The target is a DUF3795 domain-containing protein from Bacillota.

Target sequence: MKFYAEKDLALCGLACVLCSHEDCSGCKERGCKEGSNCSVYQCATGKGFDGCYQCDEFPCEEKMLQGIRNRAFNRYAKEHGKQALLDRLRDNFEQGIKYHKLDSLKGDYDMIDTENQVIQLIQFGKRNPYVR

Starting nanobody, numbered sequentially along its chain: QVKLEESGGGLVQAGGSLRLSCAASERPSRKSDMAWFRQAPGAEREFVAVIDVAFGVTYYADSVKGRFTISRDNAKVTVYLQMNNLKREDTAVYFCAVIEKLGRTLDESSVTYWGQGTQVTVSS

Folding the sequences together gives this model.
Amino acid sequence: MKFYAEKDLALCGLACVLCSHEDCSGCKERGCKEGSNCSVYQCATGKGFDGCYQCDEFPCEEKMLQGIRNRAFNRYAKEHGKQALLDRLRDNFEQGIKYHKLDSLKGDYDMIDTENQVIQLIQFGKRNPYVR
Amino acid sequence: QVKLEESGGGLVQAGGSLRLSCAASERPSRKSDMAWFRQAPGAEREFVAVIDVAFGVTYYADSVKGRFTISRDNAKVTVYLQMNNLKREDTAVYFCAVIEKLGRTLDESSVTYWGQGTQVTVSS
């Protein structure tokens, strides 16, 4: 697994930077075949947004925006900025937190029952005051 | 510049409780964290607890987890540290702090603004 900074955050909030699918360039590079047919992609690009976190209607009723992980990622980006989210995801990845586990589209951020607990994982990760 | 003023320190018997307050001169940025650190005599200043201004999510040092609770007021200008079941090793000067960008570790190098500190002394 690698961190692919160039893949960015998907418009819906998927962390393409940490996606296990090697051949996908991310939705913003139109690498996903469903990109142009995706209702979230069409809505966000039509409104000129860099992500759903920028929309006043967030969280809307779109399926991709109903999941705890995507809502938490979008909420974090709204409050701290997209780059802050990506930096935290990179640091967490370097500390062993897995976005996708082996052969799965689910990982450590999906083992959590609430948006705020996901945000706690984003913000503080596996912090130990004695780890450098 | 944010100025921080701690209060609520004092002398307390072991097993007792204290509540520290930290008033900020202005609301910290929503991108900030507010934290408590402490320094015992002859020791380095160490992390105690932190709260994210925007979300209210918290994190605690292992030595205080389950005994201390960090919280904030609705205006997000005052942060509290409720300290229960106090032990002699909790004796220290407690410092309020603002962290504008949380780094990889929760140590004093992450702190942007410090308070002047308030003494907590736990006796037998």

Every structure and verdict here comes from a computed model of the interface, and none has been checked by experiment.

## A54G+R104Y

The binder's Ala54 rests against target Glu79, while its Arg104 grazes target Gln95 and Arg127. What happens with A54G+R104Y?

The mutant scores far below the starting design, which remains the parent. The model cannot place it reliably, and the effects of the two substitutions cannot be separated.

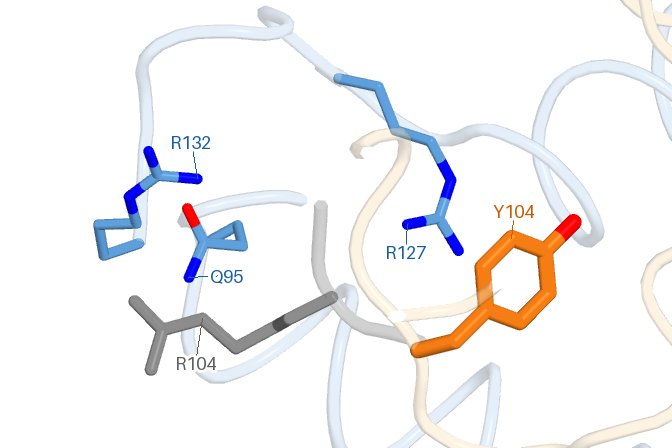
R104Y is overlaid on the parent's pose, with the old side chain gray, the new one orange, and target Gln95, Arg127 and Arg132 blue. The close-ups each come from a single predicted structure, whose polar contacts are dashed; a bond that most other predictions lack is treated as absent in the text.

## V57A+L102P

How does V57A+L102P fare, given that binder Val57 nestles among target Asn116, Ile119, Gln120 and Phe124, and binder Leu102 just reaches target Gln123?

Predicted affinity falls sharply, and no dependable binding mode emerges. Alanine may leave a gap, or proline may distort CDR3, but either remains a guess.

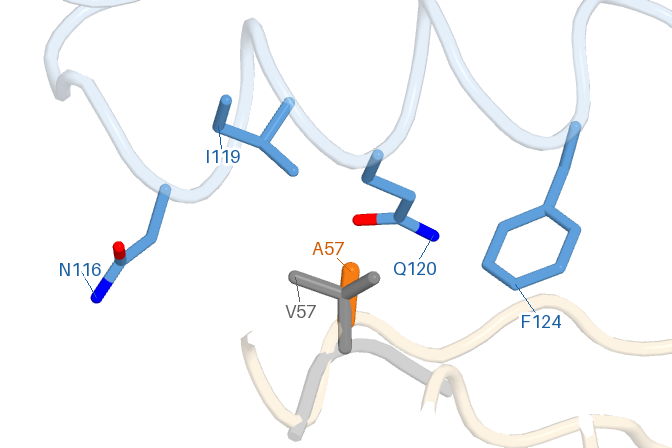
V57A is shown with target Asn116, Ile119, Gln120 and Phe124.

## T105R

Thr105, in the binder's CDR3, only brushes target Arg132. What does the long, positive side chain of T105R do here?

It comes out behind in the prediction, with its position on the target uncertain. Repulsion from Arg132 is a possible cause in this parent.

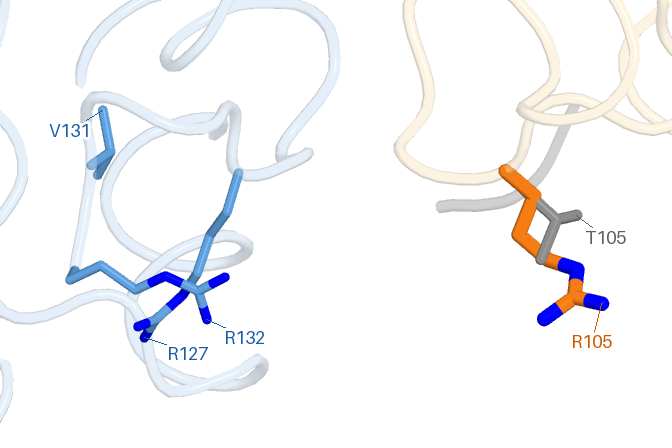
T105R appears beside target Arg127, Val131 and Arg132.

## Y59G

Binder Tyr59, in CDR2, lies against target Phe124 and Arg127 and hydrogen-bonds to the latter's backbone. What follows when Y59G removes the side chain?

The modelled interface deteriorates, and the docking becomes unreliable. The likely reason is that glycine supplies neither a ring for packing nor a hydroxyl for bonding.

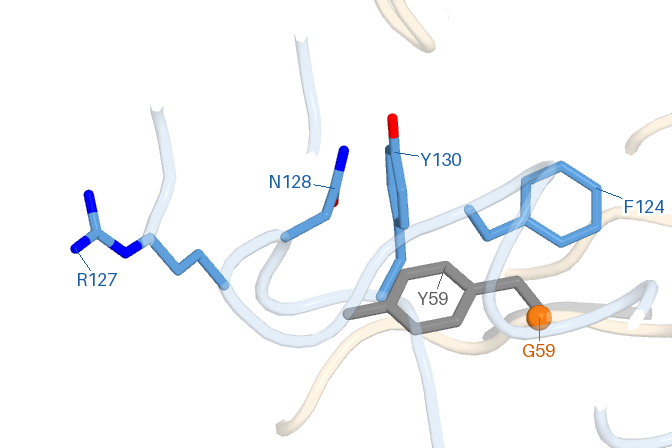
Y59G is drawn with target Phe124, Arg127, Asn128 and Tyr130.

## D33L

In CDR1, binder Asp33 forms a hydrogen bond with target Gln123. How does the prediction respond to the nonpolar side chain of D33L?

Predicted affinity rises, and this mutant becomes the parent. Leu33 gives up the hydrogen bond and settles against target Phe124. Next to that aromatic ring, a leucine is probably easier to bury than a charged carboxylate.

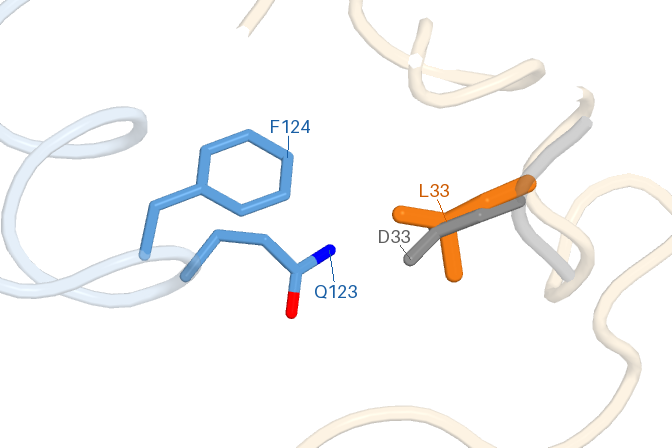
D33L is shown with target Gln123 and Phe124.

## K31R+D107M

Binder Lys31 now only skims target Glu79 and His80, and binder Asp107 has no lasting partner on the target. Where does K31R+D107M land?

It scores above the parent, and both substitutions are carried forward. Arg31 leans on His80, and Met107 meets target Pro129 and Tyr130. Meanwhile binder Leu33 loses its packing with target Phe124, and binder Asp52 its hydrogen bond to target Gln123. The new contacts with rings may outweigh those losses, though neither substitution can be credited alone.

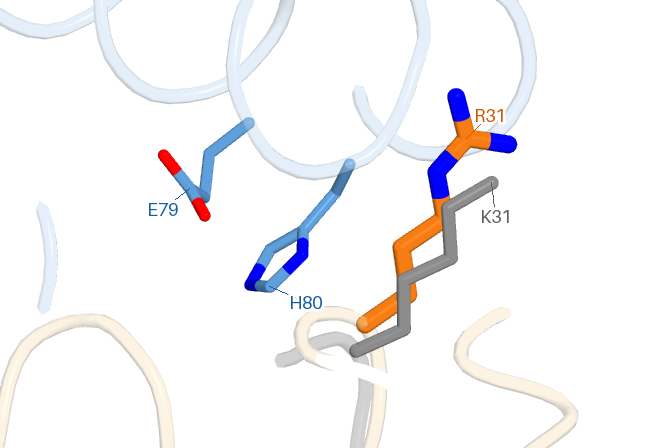
K31R appears with target Glu79 and His80.

## F55L

The binder's Phe55, in CDR2, sits among Arg75, Tyr76, Glu79, His80 and Ile119 on the target's helices. What changes with F55L, which is smaller but still hydrophobic?

The mutant comes out behind in the prediction. Leu55 keeps Tyr76, Glu79 and His80 but loses Arg75 and Ile119, which suggests that spanning this site takes the breadth of the ring.

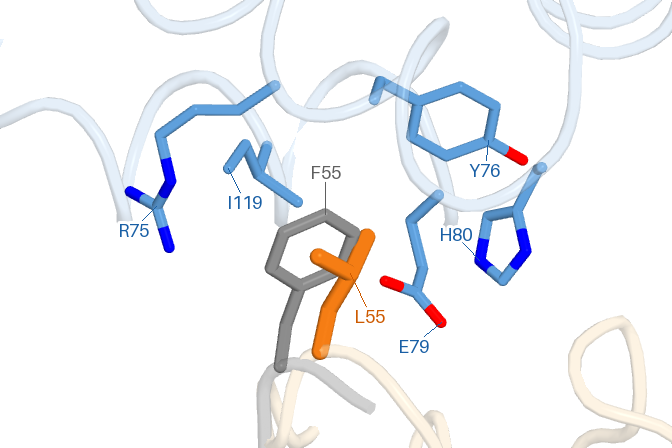
F55L is drawn among target Arg75, Tyr76, Glu79, His80 and Ile119.

## L102S

In the current parent, binder Leu102 presses against target His80. What is the effect of going small and polar with L102S?

The modelled interface deteriorates badly. Ser102 makes only glancing contact with target Tyr76, His80, Arg88 and Gln123. It seems to lack the nonpolar bulk needed to cover the histidine.

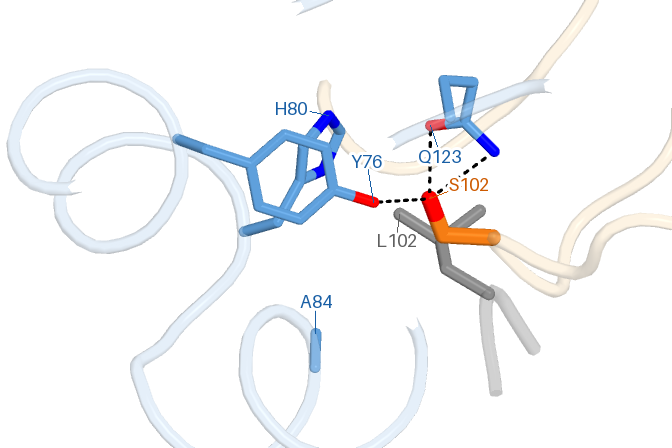
L102S is shown with target Tyr76, His80, Ala84 and Gln123.

## L33M

Binder Leu33 currently rests on target Gln123. How does the longer, unbranched side chain of L33M compare?

It scores below the parent. Met33 reaches both Gln123 and target Phe124, so the contacts do not explain the result. One possibility is the cost of holding a more flexible side chain still.

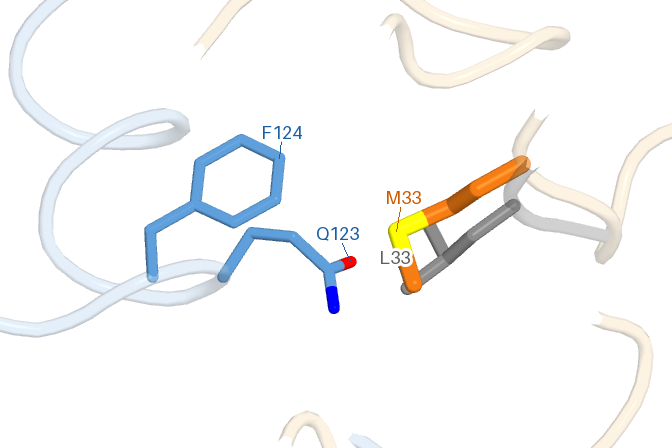
L33M appears beside target Gln123 and Phe124.

## F55Y

Return to binder Phe55, surrounded by target Arg75, Tyr76, Glu79, His80 and Ile119. What does the added hydroxyl of F55Y do?

Predicted affinity falls steeply, and the model finds no convincing placement. Perhaps the site has no room for the hydroxyl, or buries it without a hydrogen-bonding partner.

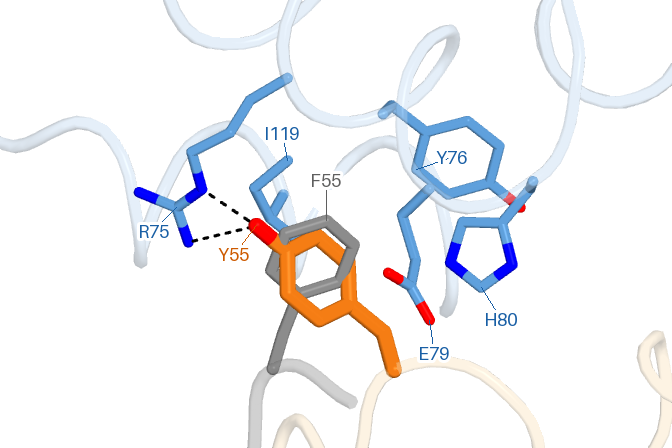
F55Y is shown among target Arg75, Tyr76, Glu79, His80 and Ile119.

## L33F+L106R

Binder Leu33 contacts target Gln123, and binder Leu106 lies against target Phe124. What comes of replacing both in L33F+L106R?

This mutant comes out far behind in the prediction. Phe33 stays on Gln123, while Arg106 lies along target Arg132 and hydrogen-bonds to the backbone there and at Val131. Binder Arg31, Asp52 and Arg104 also gain contacts, with target Glu79, Gln123 and Asp91 respectively.

However, position 106 leaves Phe124, binder Val57 loses target Ile119, and binder Leu102 loses target His80. The lost packing may matter more than the added polar contacts, though neither substitution can be singled out.

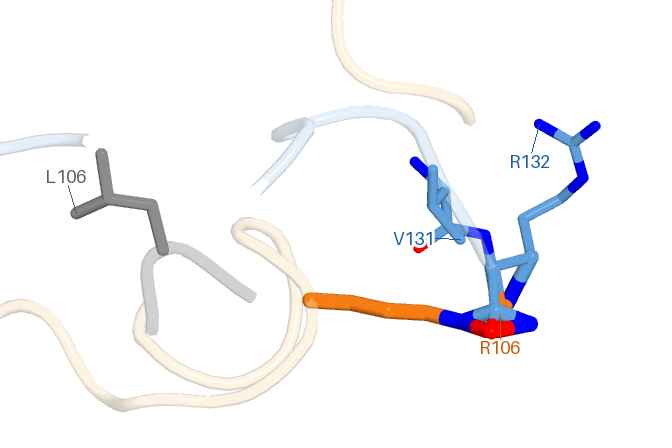
L106R is drawn with target Val131 and Arg132, with the parent overlaid on the mutant's pose.

## L102G+R104Q

Binder Leu102 covers target His80, while binder Arg104 lightly touches target Arg88 and Asp91. Which way does L102G+R104Q move the prediction?

The mutant scores far below the parent. Gly102 merely grazes target Arg88 and Gln123, and Gln104 holds no steady contact. Binder Tyr59 gains a hydrogen bond to the backbone of target Arg127, but binder Leu106 comes off target Phe124. Given L102S, losing the leucine is a plausible cause, although R104Q may contribute.

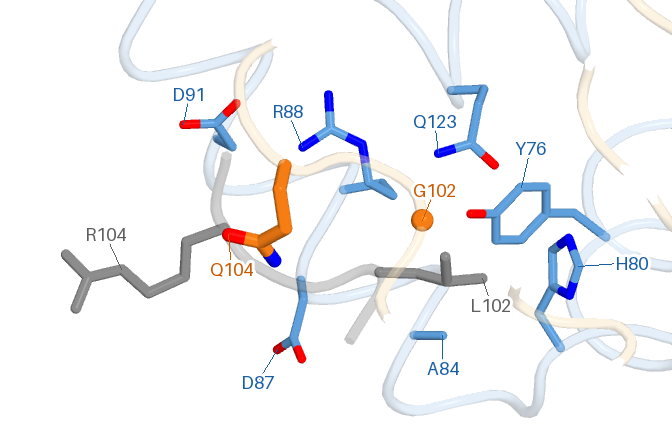
L102G+R104Q is shown with target Tyr76, His80, Ala84, Asp87, Arg88, Asp91 and Gln123.

## R104F

Binder Arg104 sits at the fringe of target Arg88 and Asp91. What if it alone changes, through R104F?

Predicted affinity falls. Phe104 finds no stable partner, although binder Leu106 picks up target Pro129. An exposed position near an aspartate may suit arginine better than a hydrophobic ring.

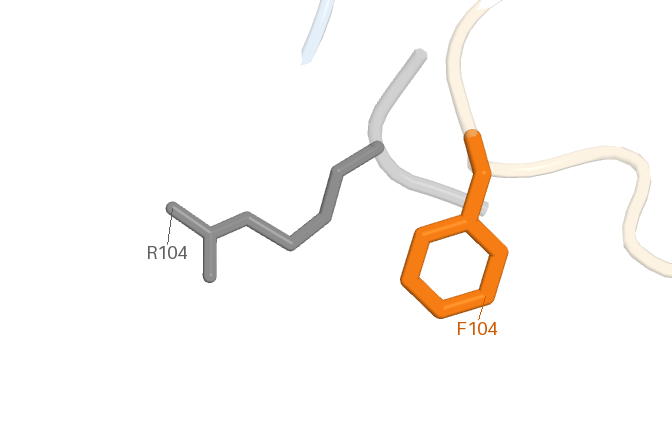
R104F is shown with the parent overlaid on the mutant's pose and no target residue near enough to draw.

## M107Y

Binder Met107 lies against target Pro129 and Tyr130. How does an aromatic ring fare there, in M107Y?

The prediction is about level, and the parent keeps methionine. Tyr107 makes no persistent contact with the target, which suggests that the methionine's packing is not essential.

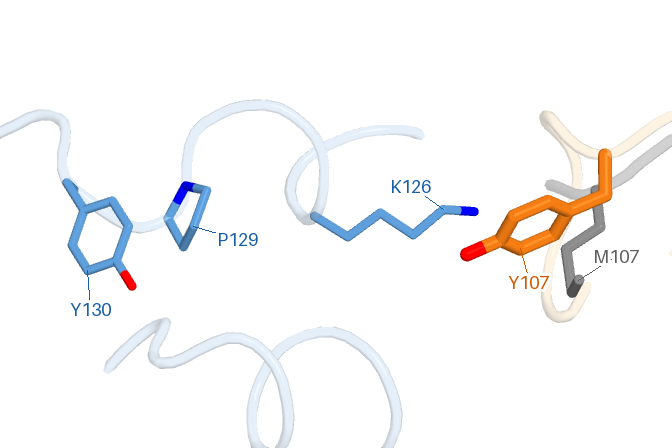
M107Y appears with target Lys126, Pro129 and Tyr130.

## F55D+T105N

Binder Phe55 spans target Arg75, Tyr76, Glu79, His80 and Ile119, while binder Thr105 now skims target Arg88 and Asp91. What should we expect from F55D+T105N?

The modelled interface deteriorates severely, leaving no trustworthy arrangement to inspect. Aspartate removes the ring and would put a negative charge near Glu79. That explanation fits the other substitutions at 55, but T105N may share responsibility.

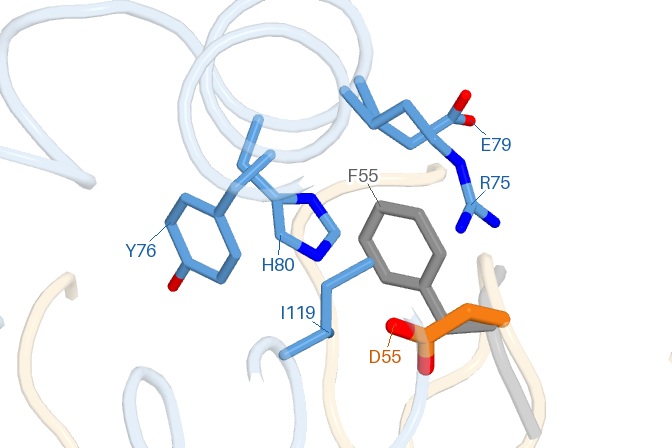
F55D is overlaid on the parent's pose among target Arg75, Tyr76, Glu79, His80 and Ile119.

## T105R in the current parent

Binder Thr105, which started beside target Arg132, makes light contact with target Arg88 and Asp91 in this parent. What does T105R do in this setting?

It comes out ahead in the prediction and is kept. Arg105 forms a salt bridge with Asp91, packs against it and target Val131, and hydrogen-bonds to the backbone of target Asn128. Binder Arg31 and Tyr59 gain hydrogen bonds to the target backbone at Glu79 and Arg127 respectively, and binder Leu33 regains target Phe124 as Leu106 leaves it.

The same substitution scores below the parent when made in the starting design. The intervening changes have probably shifted CDR3 enough to bring an acidic partner within reach.

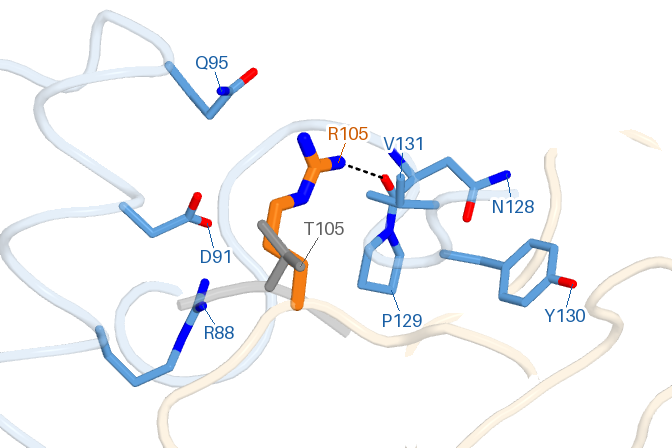
T105R is drawn with target Arg88, Asp91, Gln95, Asn128, Pro129, Tyr130 and Val131.

## What does this target want from a binder?

The best design, K31R+D33L+T105R+D107M, scores far above the start, and its interface is predicted with moderate confidence.

Final sequence: QVKLEESGGGLVQAGGSLRLSCAASERPSRRSLMAWFRQAPGAEREFVAVIDVAFGVTYYADSVKGRFTISRDNAKVTVYLQMNNLKREDTAVYFCAVIEKLGRRLMESSVTYWGQGTQVTVSS

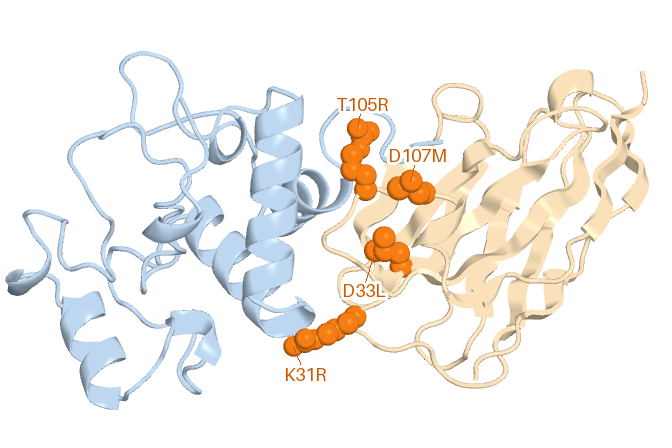
The whole final complex has the target in pale blue, the binder in pale orange, and the side chains that differ from the start as orange spheres.

The predictions favor well-fitted nonpolar side chains against the target's helices. Binder position 55 prefers phenylalanine, reaching from target Tyr76 and His80 to Ile119. Leucine is favored at 102, against target His80, and at 33, against target Gln123 and Phe124. Binder Tyr59 combines ring packing with hydrogen bonds to the target backbone from Lys126 to Asn128. Binder Val57, beside target Ile119, also looks worth keeping, though it is never changed alone.

Around this core, the models favor arginine at binder position 105, provided it can reach target Asp91, and retaining arginine at 104. Binder Arg30 and Arg31 engage target Glu79, while binder Leu106 and the framework's Phe37 and Phe47 meet the target loop around Tyr130, although their separate contributions are untested. Binder position 107, which ends up against target Val131, accepts methionine or tyrosine about equally.

The predictions argue against shrinking the binder's side chains at 55, 59 or 102, adding polarity at 55, or giving up nonpolar packing for extra hydrogen bonds. They favor a new charge where the current pose offers it a partner.